Interviewer: How does the starting design sit on its target?

The target is chorismate pyruvate-lyase from Pseudomonadota: MSHPALTQLRALRYLDAIPALEPQLLEWLLLEDSMTKRFEQQGKKVTVTLIREGFVTPDEIAEERDHLPDEARYWLREILLCADGEPWLAGRTVVPESTLSGPELALQKLGSTPLGRYLFTSSTLTRDFIDIGRHEQLWGRRSRLRLGGKPLMLTELFLPASPLY

The starting design is an 84-residue minibinder: SRIRRRLKRRAYRLLLILYRNYPEFRDLFDYFRRRGGGDVRDLRIFYLLVKNRYRRNRDRRPDPRVEAILREIRDVLRRLEQLQ

In silico complex, binder last:
């Protein structure tokens, strides 16, 4: 069942132009290394609450479709990233089935392991872009990432308790 | 310090090269000018905005000159951080 934070995440509207935002906010939104690590640097114990994970069809990933290869199945992962038990971020990862080959098969077995620990220890990780988005008073972003050249989409919604606010 | 001022000017000049020669970065200049462009944080934000824009526009067609300039800006910003 859908968690309210994931509903808000999927409602993000992405900005076409450069936002005239405060530098501190832009530094968070443009961060290219591990968000898990950045939250830990705030002196917090970072944990993952797994909301759902599994294969889905293209109908369930409308927001990500235009940024990924057209395929029959995608691996979906939705989580909350919590700092000292407080949800700071909702995360949604969409991985085309074709990306799940070789070493990237491990993406299906993460469970409650933060995705960032897997991604940012990989020497093959690249990021194609960061889109900054907004839903009401909440900020979020999306990126297409590549592992060994194979794409996936990561969408993040920063929740009210997080340092951005 | 004299070294910090020289490094800041170097980073600024490299960003201006990107602005002047690559139209896709021009609207970033309005943000940069409003902030004055002198503070290390502002220079870092401009670097990140340019890098993000470049990656989005160049998925299939890398530009070695832009990439070299971005690497040099990154290196200058790292040196500025060390001098803090």
């Amino acid at each position: 069942m859908s968690h309210p934070a994931l509903t808000q995440l999927r409602a993000l509207r992405y900005l076409d132009a450069i936002p005239a935002l405060e530098p501190q906010l832009l530094e968070w939104l443009l961060l290219e290394d591990s968000m898990t690590k950045r939250f830990e640097q705030q002196g917090k114990k970072v944990t993952v609450t797994l909301i759902r994970e599994g294969f889905v069809t293209p109908d369930e990933i409308a927001e990500e479709r235009d940024h990924l290869p057209d395929e029959a199945r995608y691996w979906l992962r939705e989580i909350l990233l919590c700092a000292d038990g407080e949800p700071w971020l909702a995360g949604r990862t969409v991985v085309p089935e074709s990306t799940l080959s070789g070493p990237e098969l491990a993406l299906q077995k993460l469970g409650s392991t933060p995705l960032g620990r897997y991604l940012f220890t990989s020497s093959t990780l690249t990021r194609d872009f960061i889109d900054i988005g907004r839903h009401e008073q909440l900020w979020g972003r999306r990126s297409r990432l590549r592992l060994g050249g194979k794409p996936l989409m990561l969408t993040e919604l920063f929740l009210p308790a997080s340092p951005l606010y | 310090s004299r070294i910090r001022r020289r490094l800041k000017r170097r980073a600024y000049r490299l960003l201006l090269i990107l602005y002047r020669n690559y139209p896709e970065f021009r609207d970033l200049f309005d943000y940069f000018r409003r902030r004055g462009g002198g503070d290390v944080r502002d220079l870092r934000i401009f670097y990140l905005l340019v890098k993000n824009r470049y990656r989005r526009n160049r998925d299939r067609r890398p530009d070695p000159r832009v990439e070299a300039i971005l690497r040099e800006i990154r290196d200058v910003l790292r040196r500025l951080e060390q001098l803090q």

Designer: Its helix 3 lies along the target's P23, L26, E27 and L30 and reaches the loop around I130, while helix 2 touches the target's I18, L21 and P23. Basic binder side chains pair with the target's E27, E32 and D131. All structures and binding effects here are computed, and would need experiments to confirm them.

Interviewer: What does the binder mutation I45V do? I45, in helix 3, rests on the target's P23, L26 and E27.

Designer: Predicted affinity rises, making this the best design so far. Valine keeps the same partners with one carbon less, so it may fit a tight space more easily.

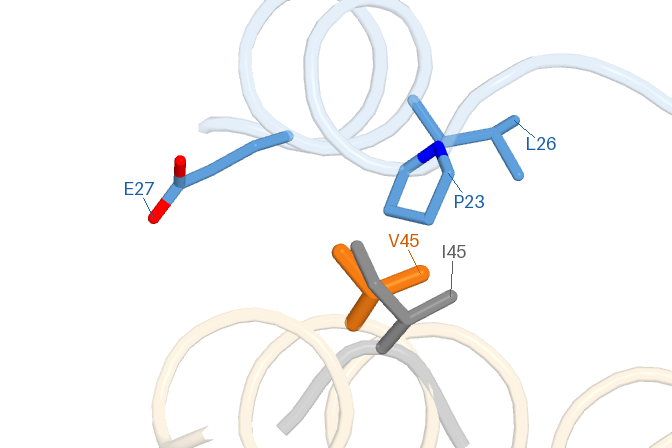
I45V beside the target's P23, L26 and E27, with the old side chain gray, the new one orange and target residues blue. In every panel, a dashed line is a polar contact in that particular model; only those that persist from model to model count as bonds in the text.

Interviewer: And L28P/L48Q/N52Y/R53M? L28 touches the target's I18, R53 grazes it, L48 meets L30, and N52 hydrogen-bonds to the I130 backbone.

Designer: This mutant is far less likely to bind, by the model, and is dropped. The binder shifts, and Y52 gains nonpolar contacts but loses the hydrogen bond. Proline may also distort helix 2, though no single cause is isolated.

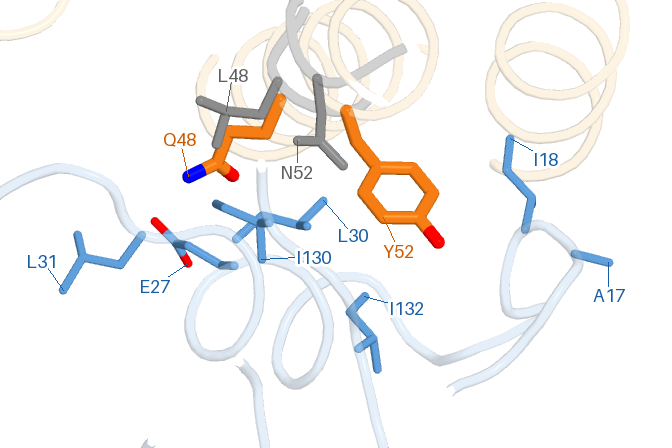
N52Y and L48Q near the target's I18, L30, I130 and I132.

Interviewer: What about R41V/L49I? R41 touches the target's P23 and Q24 and pairs with E27; L49 contacts I18 and L30.

Designer: The predicted effect is negative, so neither stays. V41 touches only P23, I49 loses L30, and helix 2 loses some packing. Isoleucine's branching may suit that spot poorly.

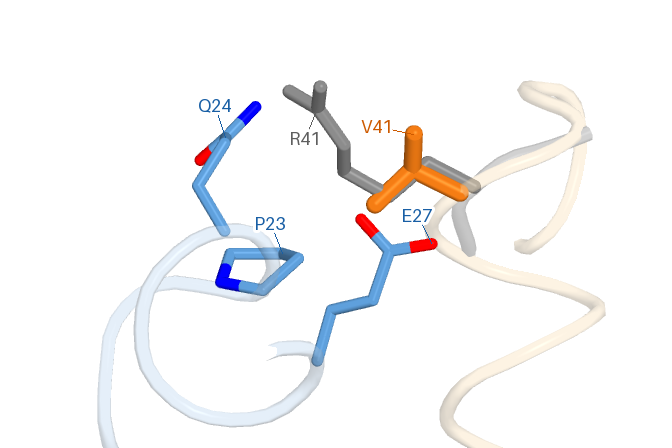
R41V with the target's P23, Q24 and E27.

Interviewer: Suppose R41V comes with D42T, where the aspartate only brushes the target's P23?

Designer: That pair is predicted to be advantageous and is kept. V41 touches P23 and Q24, T42 still only brushes P23, and the binder's R58 gains a salt bridge to the target's D128. R41's salt bridge seems dispensable, which casts suspicion on L49I in the previous mutant.

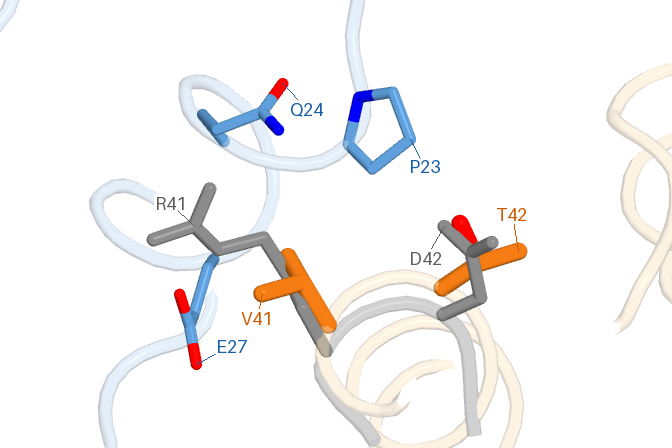
R41V and D42T near the target's P23, Q24 and E27.

Interviewer: How does V45T/L48M fare? V45 sits against the target's P23, L26 and E27, and L48 against L30.

Designer: Predicted affinity falls sharply, and both are discarded. T45 hydrogen-bonds to the P23 backbone but leaves E27, which M48 now reaches. A hydroxyl in this greasy patch may be costly, though methionine could share the blame.

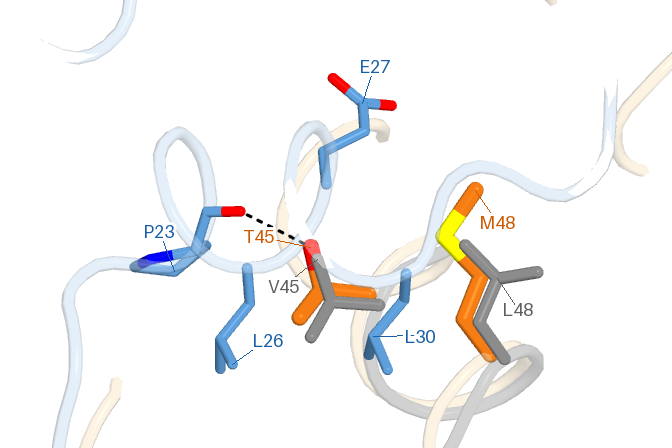
V45T and L48M with the target's P23, L26, E27 and L30.

Interviewer: Take R35F/R44N. R35 touches the target's P23 and hydrogen-bonds to the L21 backbone; R44 forms a salt bridge with E27.

Designer: It is predicted to be tolerated, with no clear gain, and is not adopted. F35 lies on E22 and P23, while N44 hydrogen-bonds to E27. Gains and losses may cancel.

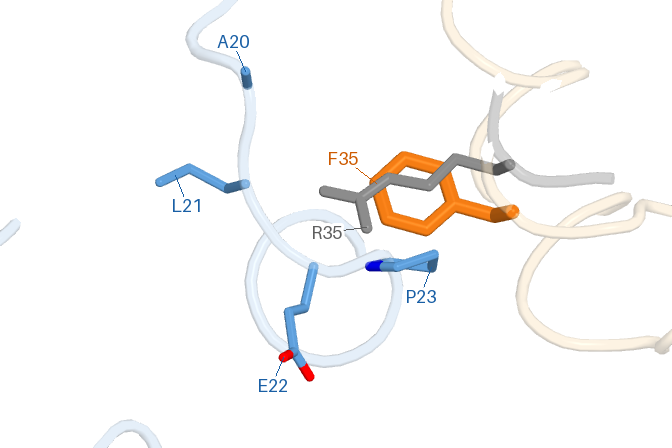
R35F beside the target's A20, L21, E22 and P23.

Interviewer: And D27N/R44E? The binder's D27 grazes the target's I18, and R44 pairs with the target's E27.

Designer: The predicted effect is strongly negative, so it is rejected. The model cannot place the binder reliably. Glutamate facing E27 plausibly turns attraction into repulsion, although D27N's part is unknown.

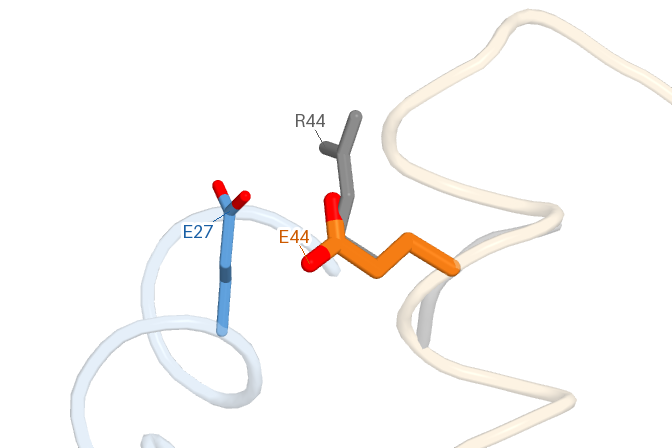
R44E with the target's E27.

Interviewer: What of R55H? This helix 3 arginine pairs with the target's E32 and lies against R127, hydrogen-bonding to its backbone.

Designer: Predicted affinity falls, so arginine stays. Histidine only skims R127 and D128, probably being too short and too weakly charged to keep either polar link.

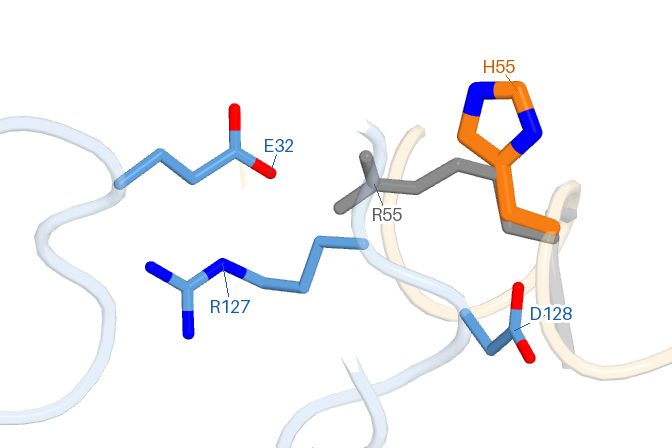
R55H near the target's E32, R127 and D128.

Interviewer: How about D27Q/R35F, in helix 2? D27 skims the target's I18, and R35 contacts P23 and the L21 backbone.

Designer: The mutant is more likely to bind, by the model, and becomes the best design so far. F35 spreads over L21, E22 and P23, and the binder's T42 settles onto P23. Q27 has no lasting contact. The ring's packing may help, but R35F never appears alone.

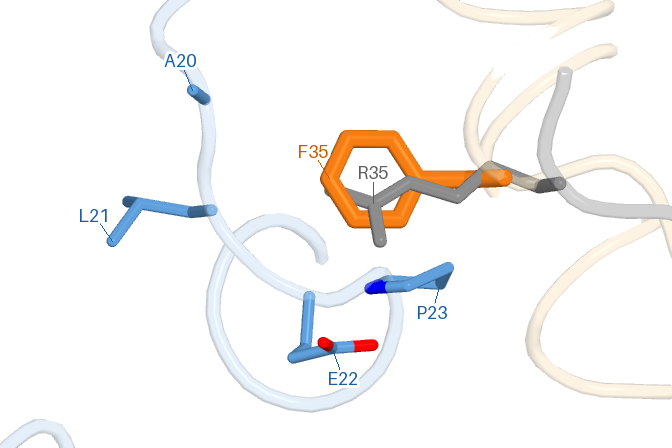
R35F with the target's A20, L21, E22 and P23.

Interviewer: What happens with K8M/D59Q? Neither K8, in helix 1, nor D59, in a loop, keeps contact with the target.

Designer: Predicted affinity is about unchanged, and the pair is set aside. Q59 brushes the target's D128 while the binder's R58 lets go of it, with little apparent consequence.

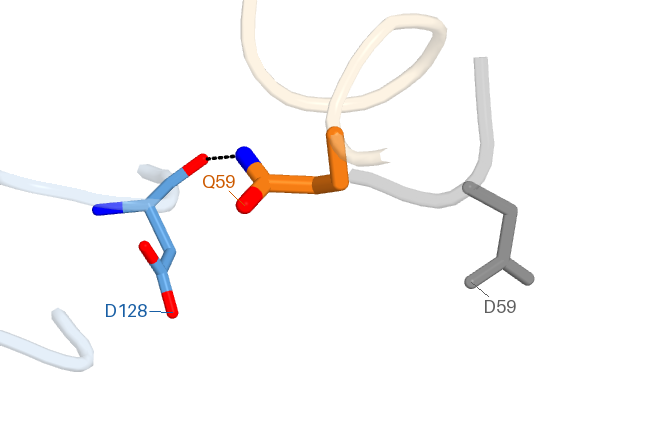
D59Q near the target's D128, with the old binder laid onto the new pose.

Interviewer: And L48H, where leucine lies against the target's L30 and E32?

Designer: It is predicted to be severely damaging, so leucine remains. Histidine touches the same residues, but the binder's V41 and T42 lose contacts with Q24 and P23. A polar ring probably suits L30 poorly.

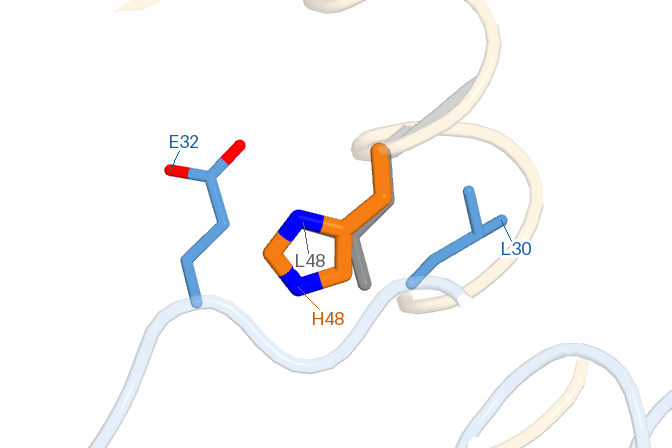
L48H with the target's L30 and E32.

Interviewer: What does D75R do? D75 is in helix 4, without a stable target contact.

Designer: The predicted effect is negative, and D75 stays. Arginine makes no steady contact either, yet packing on the target's I18, P23 and Q24 thins. The contacts don't explain why.

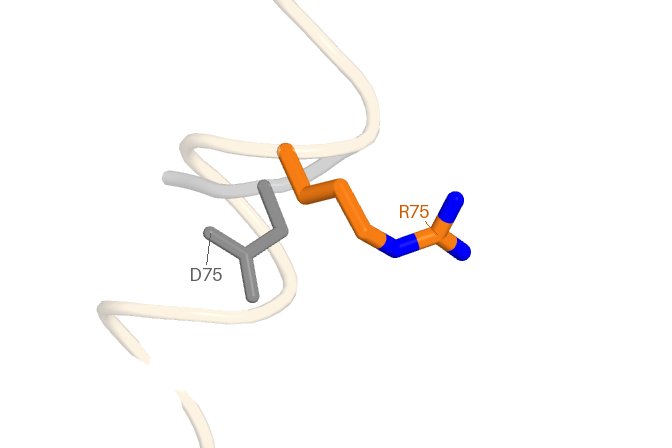
D75R, with no target residue close enough to draw.

Interviewer: Consider L28Y/N52H. L28 rests on the target's I18, and N52 touches I130 and hydrogen-bonds to its backbone.

Designer: This one is less likely to bind, by the model, and is dropped. Y28 retains I18, and H52 keeps the backbone bond while adding contacts with F129 and E32. The binder's K51 and R58 lose packing, perhaps displaced by the bulkier rings.

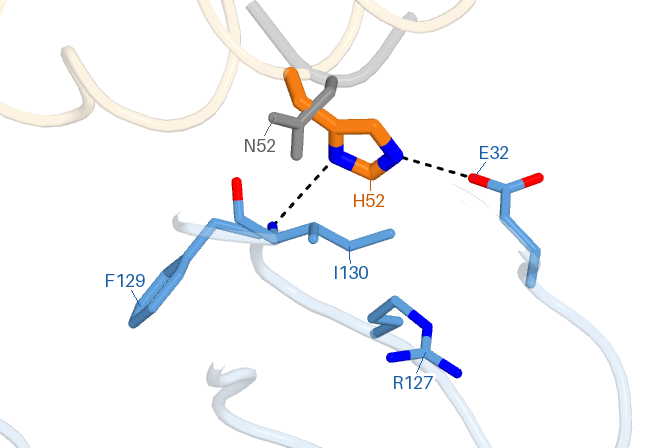
N52H among the target's E32, R127, F129 and I130.

Interviewer: What about T42N/V45I? Both positions touch the target's P23, and V45 also meets L26 and E27.

Designer: Predicted affinity falls steeply, so neither is retained. N42 hardly reaches P23, I45 leaves it, and the binder's L28, F35 and V41 lose contacts. Extra bulk may pry this region apart.

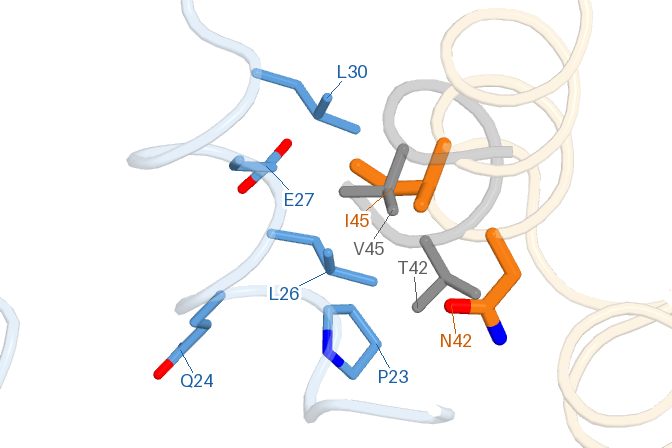
V45I and T42N with the target's P23, Q24, L26, E27 and L30.

Interviewer: And V45I/R58L, which again replaces that valine, along with the loop arginine paired with the target's D128?

Designer: The predicted effect is strongly negative, and it is discarded. L58 cannot form the salt bridge, I45 loses E27, and helix 2 loses contact with the target's I18. Both mutations may contribute, but the result fits the earlier preference for valine.

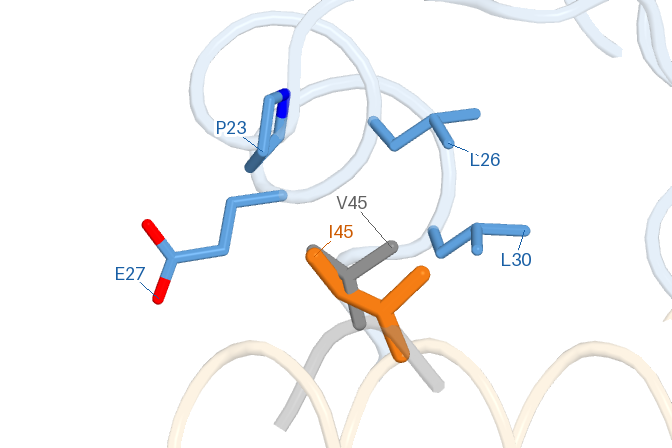
V45I beside the target's P23, L26, E27 and L30.

Interviewer: How does V41Y/R55H do? V41 touches the target's Q24, and R55 links to E32 and the R127 backbone.

Designer: It is far less likely to bind, by the model, and is rejected. Y41 reaches P23 and E27 and hydrogen-bonds to the Q24 backbone, but H55 loses both links and helix 2 loses I18. R55H alone costs less, so tyrosine may add to the harm.

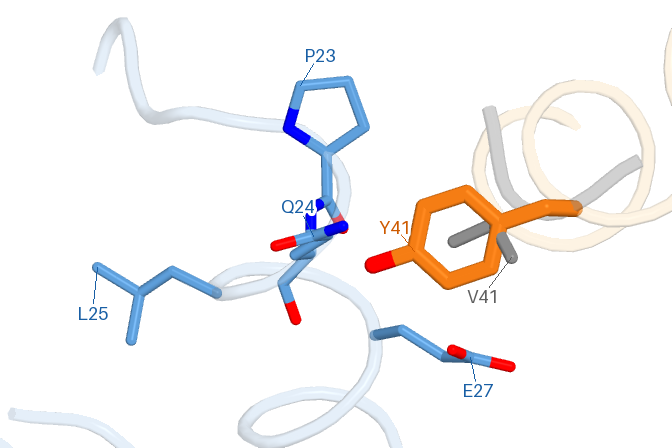
V41Y with the target's P23, Q24, L25 and E27.

Interviewer: What about K8M/F32M/D59Q/V76I? None of these binder positions has a steady target contact.

Designer: Predicted affinity rises, and all four join the best design so far. The new side chains also stay off the target, though the binder's Y31 gains P23. Since K8M/D59Q is neutral, F32M or V76I may help, perhaps through internal packing.

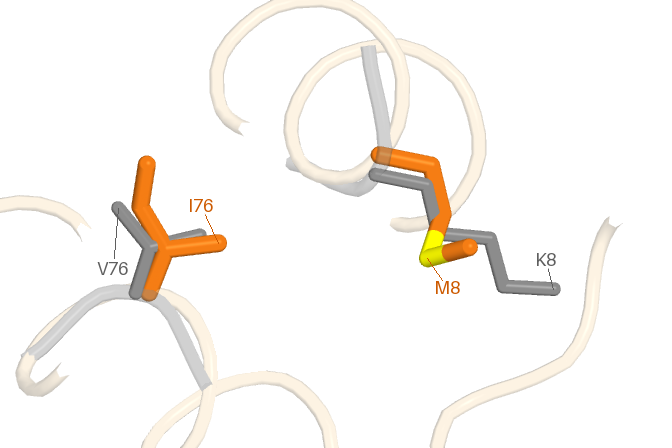
K8M and V76I, with no target residue close enough to draw.

Interviewer: And N52D, at the asparagine that touches the target's I130 and hydrogen-bonds to its backbone?

Designer: The predicted effect is neutral, so N52 stays. Aspartate keeps the backbone bond and touches I18, which the binder's L28 and Y31 lose. Its similar size may explain the tolerance.

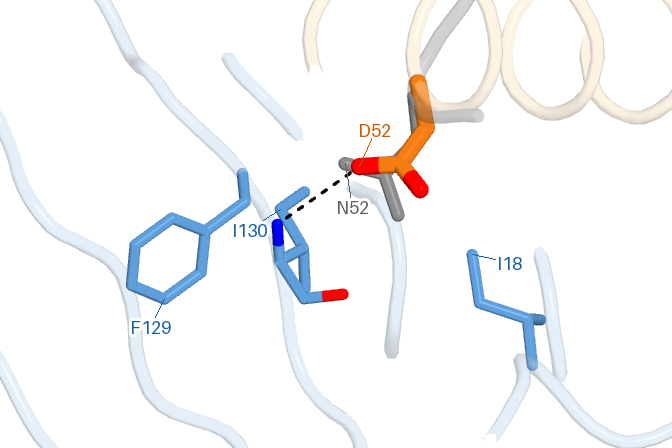
N52D near the target's I18, F129 and I130.

Interviewer: Which design is best overall?

Designer: The one carrying K8M/D27Q/F32M/R35F/R41V/D42T/I45V/D59Q/V76I. It is far more likely to bind than the start, by the model, and its interface is confidently predicted.

Its sequence is: SRIRRRLMRRAYRLLLILYRNYPEFRQLFDYMRRFGGGDVVTLRVFYLLVKNRYRRNRQRRPDPRVEAILREIRDILRRLEQLQ

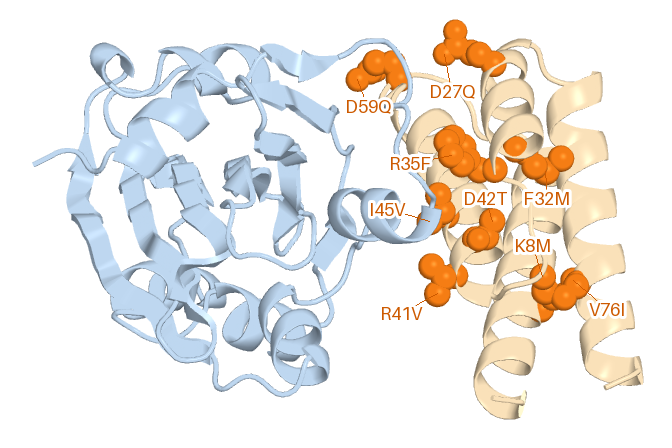
The final complex, with the target pale blue, the binder pale orange and side chains that differ from the start as orange spheres.

Interviewer: What does this target want from a binder?

Designer: The predictions favor snug nonpolar packing on the target's I18, P23, L26 and L30. On the binder, that means valine at 45, leucine at 48 and probably 49, and a small residue at 41, with L28, Y31 and F35 alongside.

Around that patch, they favor binder R55 reaching the target's E32 and R127 backbone, a basic or neutral polar residue at 44 facing E27, and a compact hydrogen-bonding side chain at 52 for the I130 backbone.

They argue against extra bulk at 45, histidine at 48 or 55, and probably an acid at 44. Added contacts alone do not assure a predicted gain, and positions away from the interface can still matter.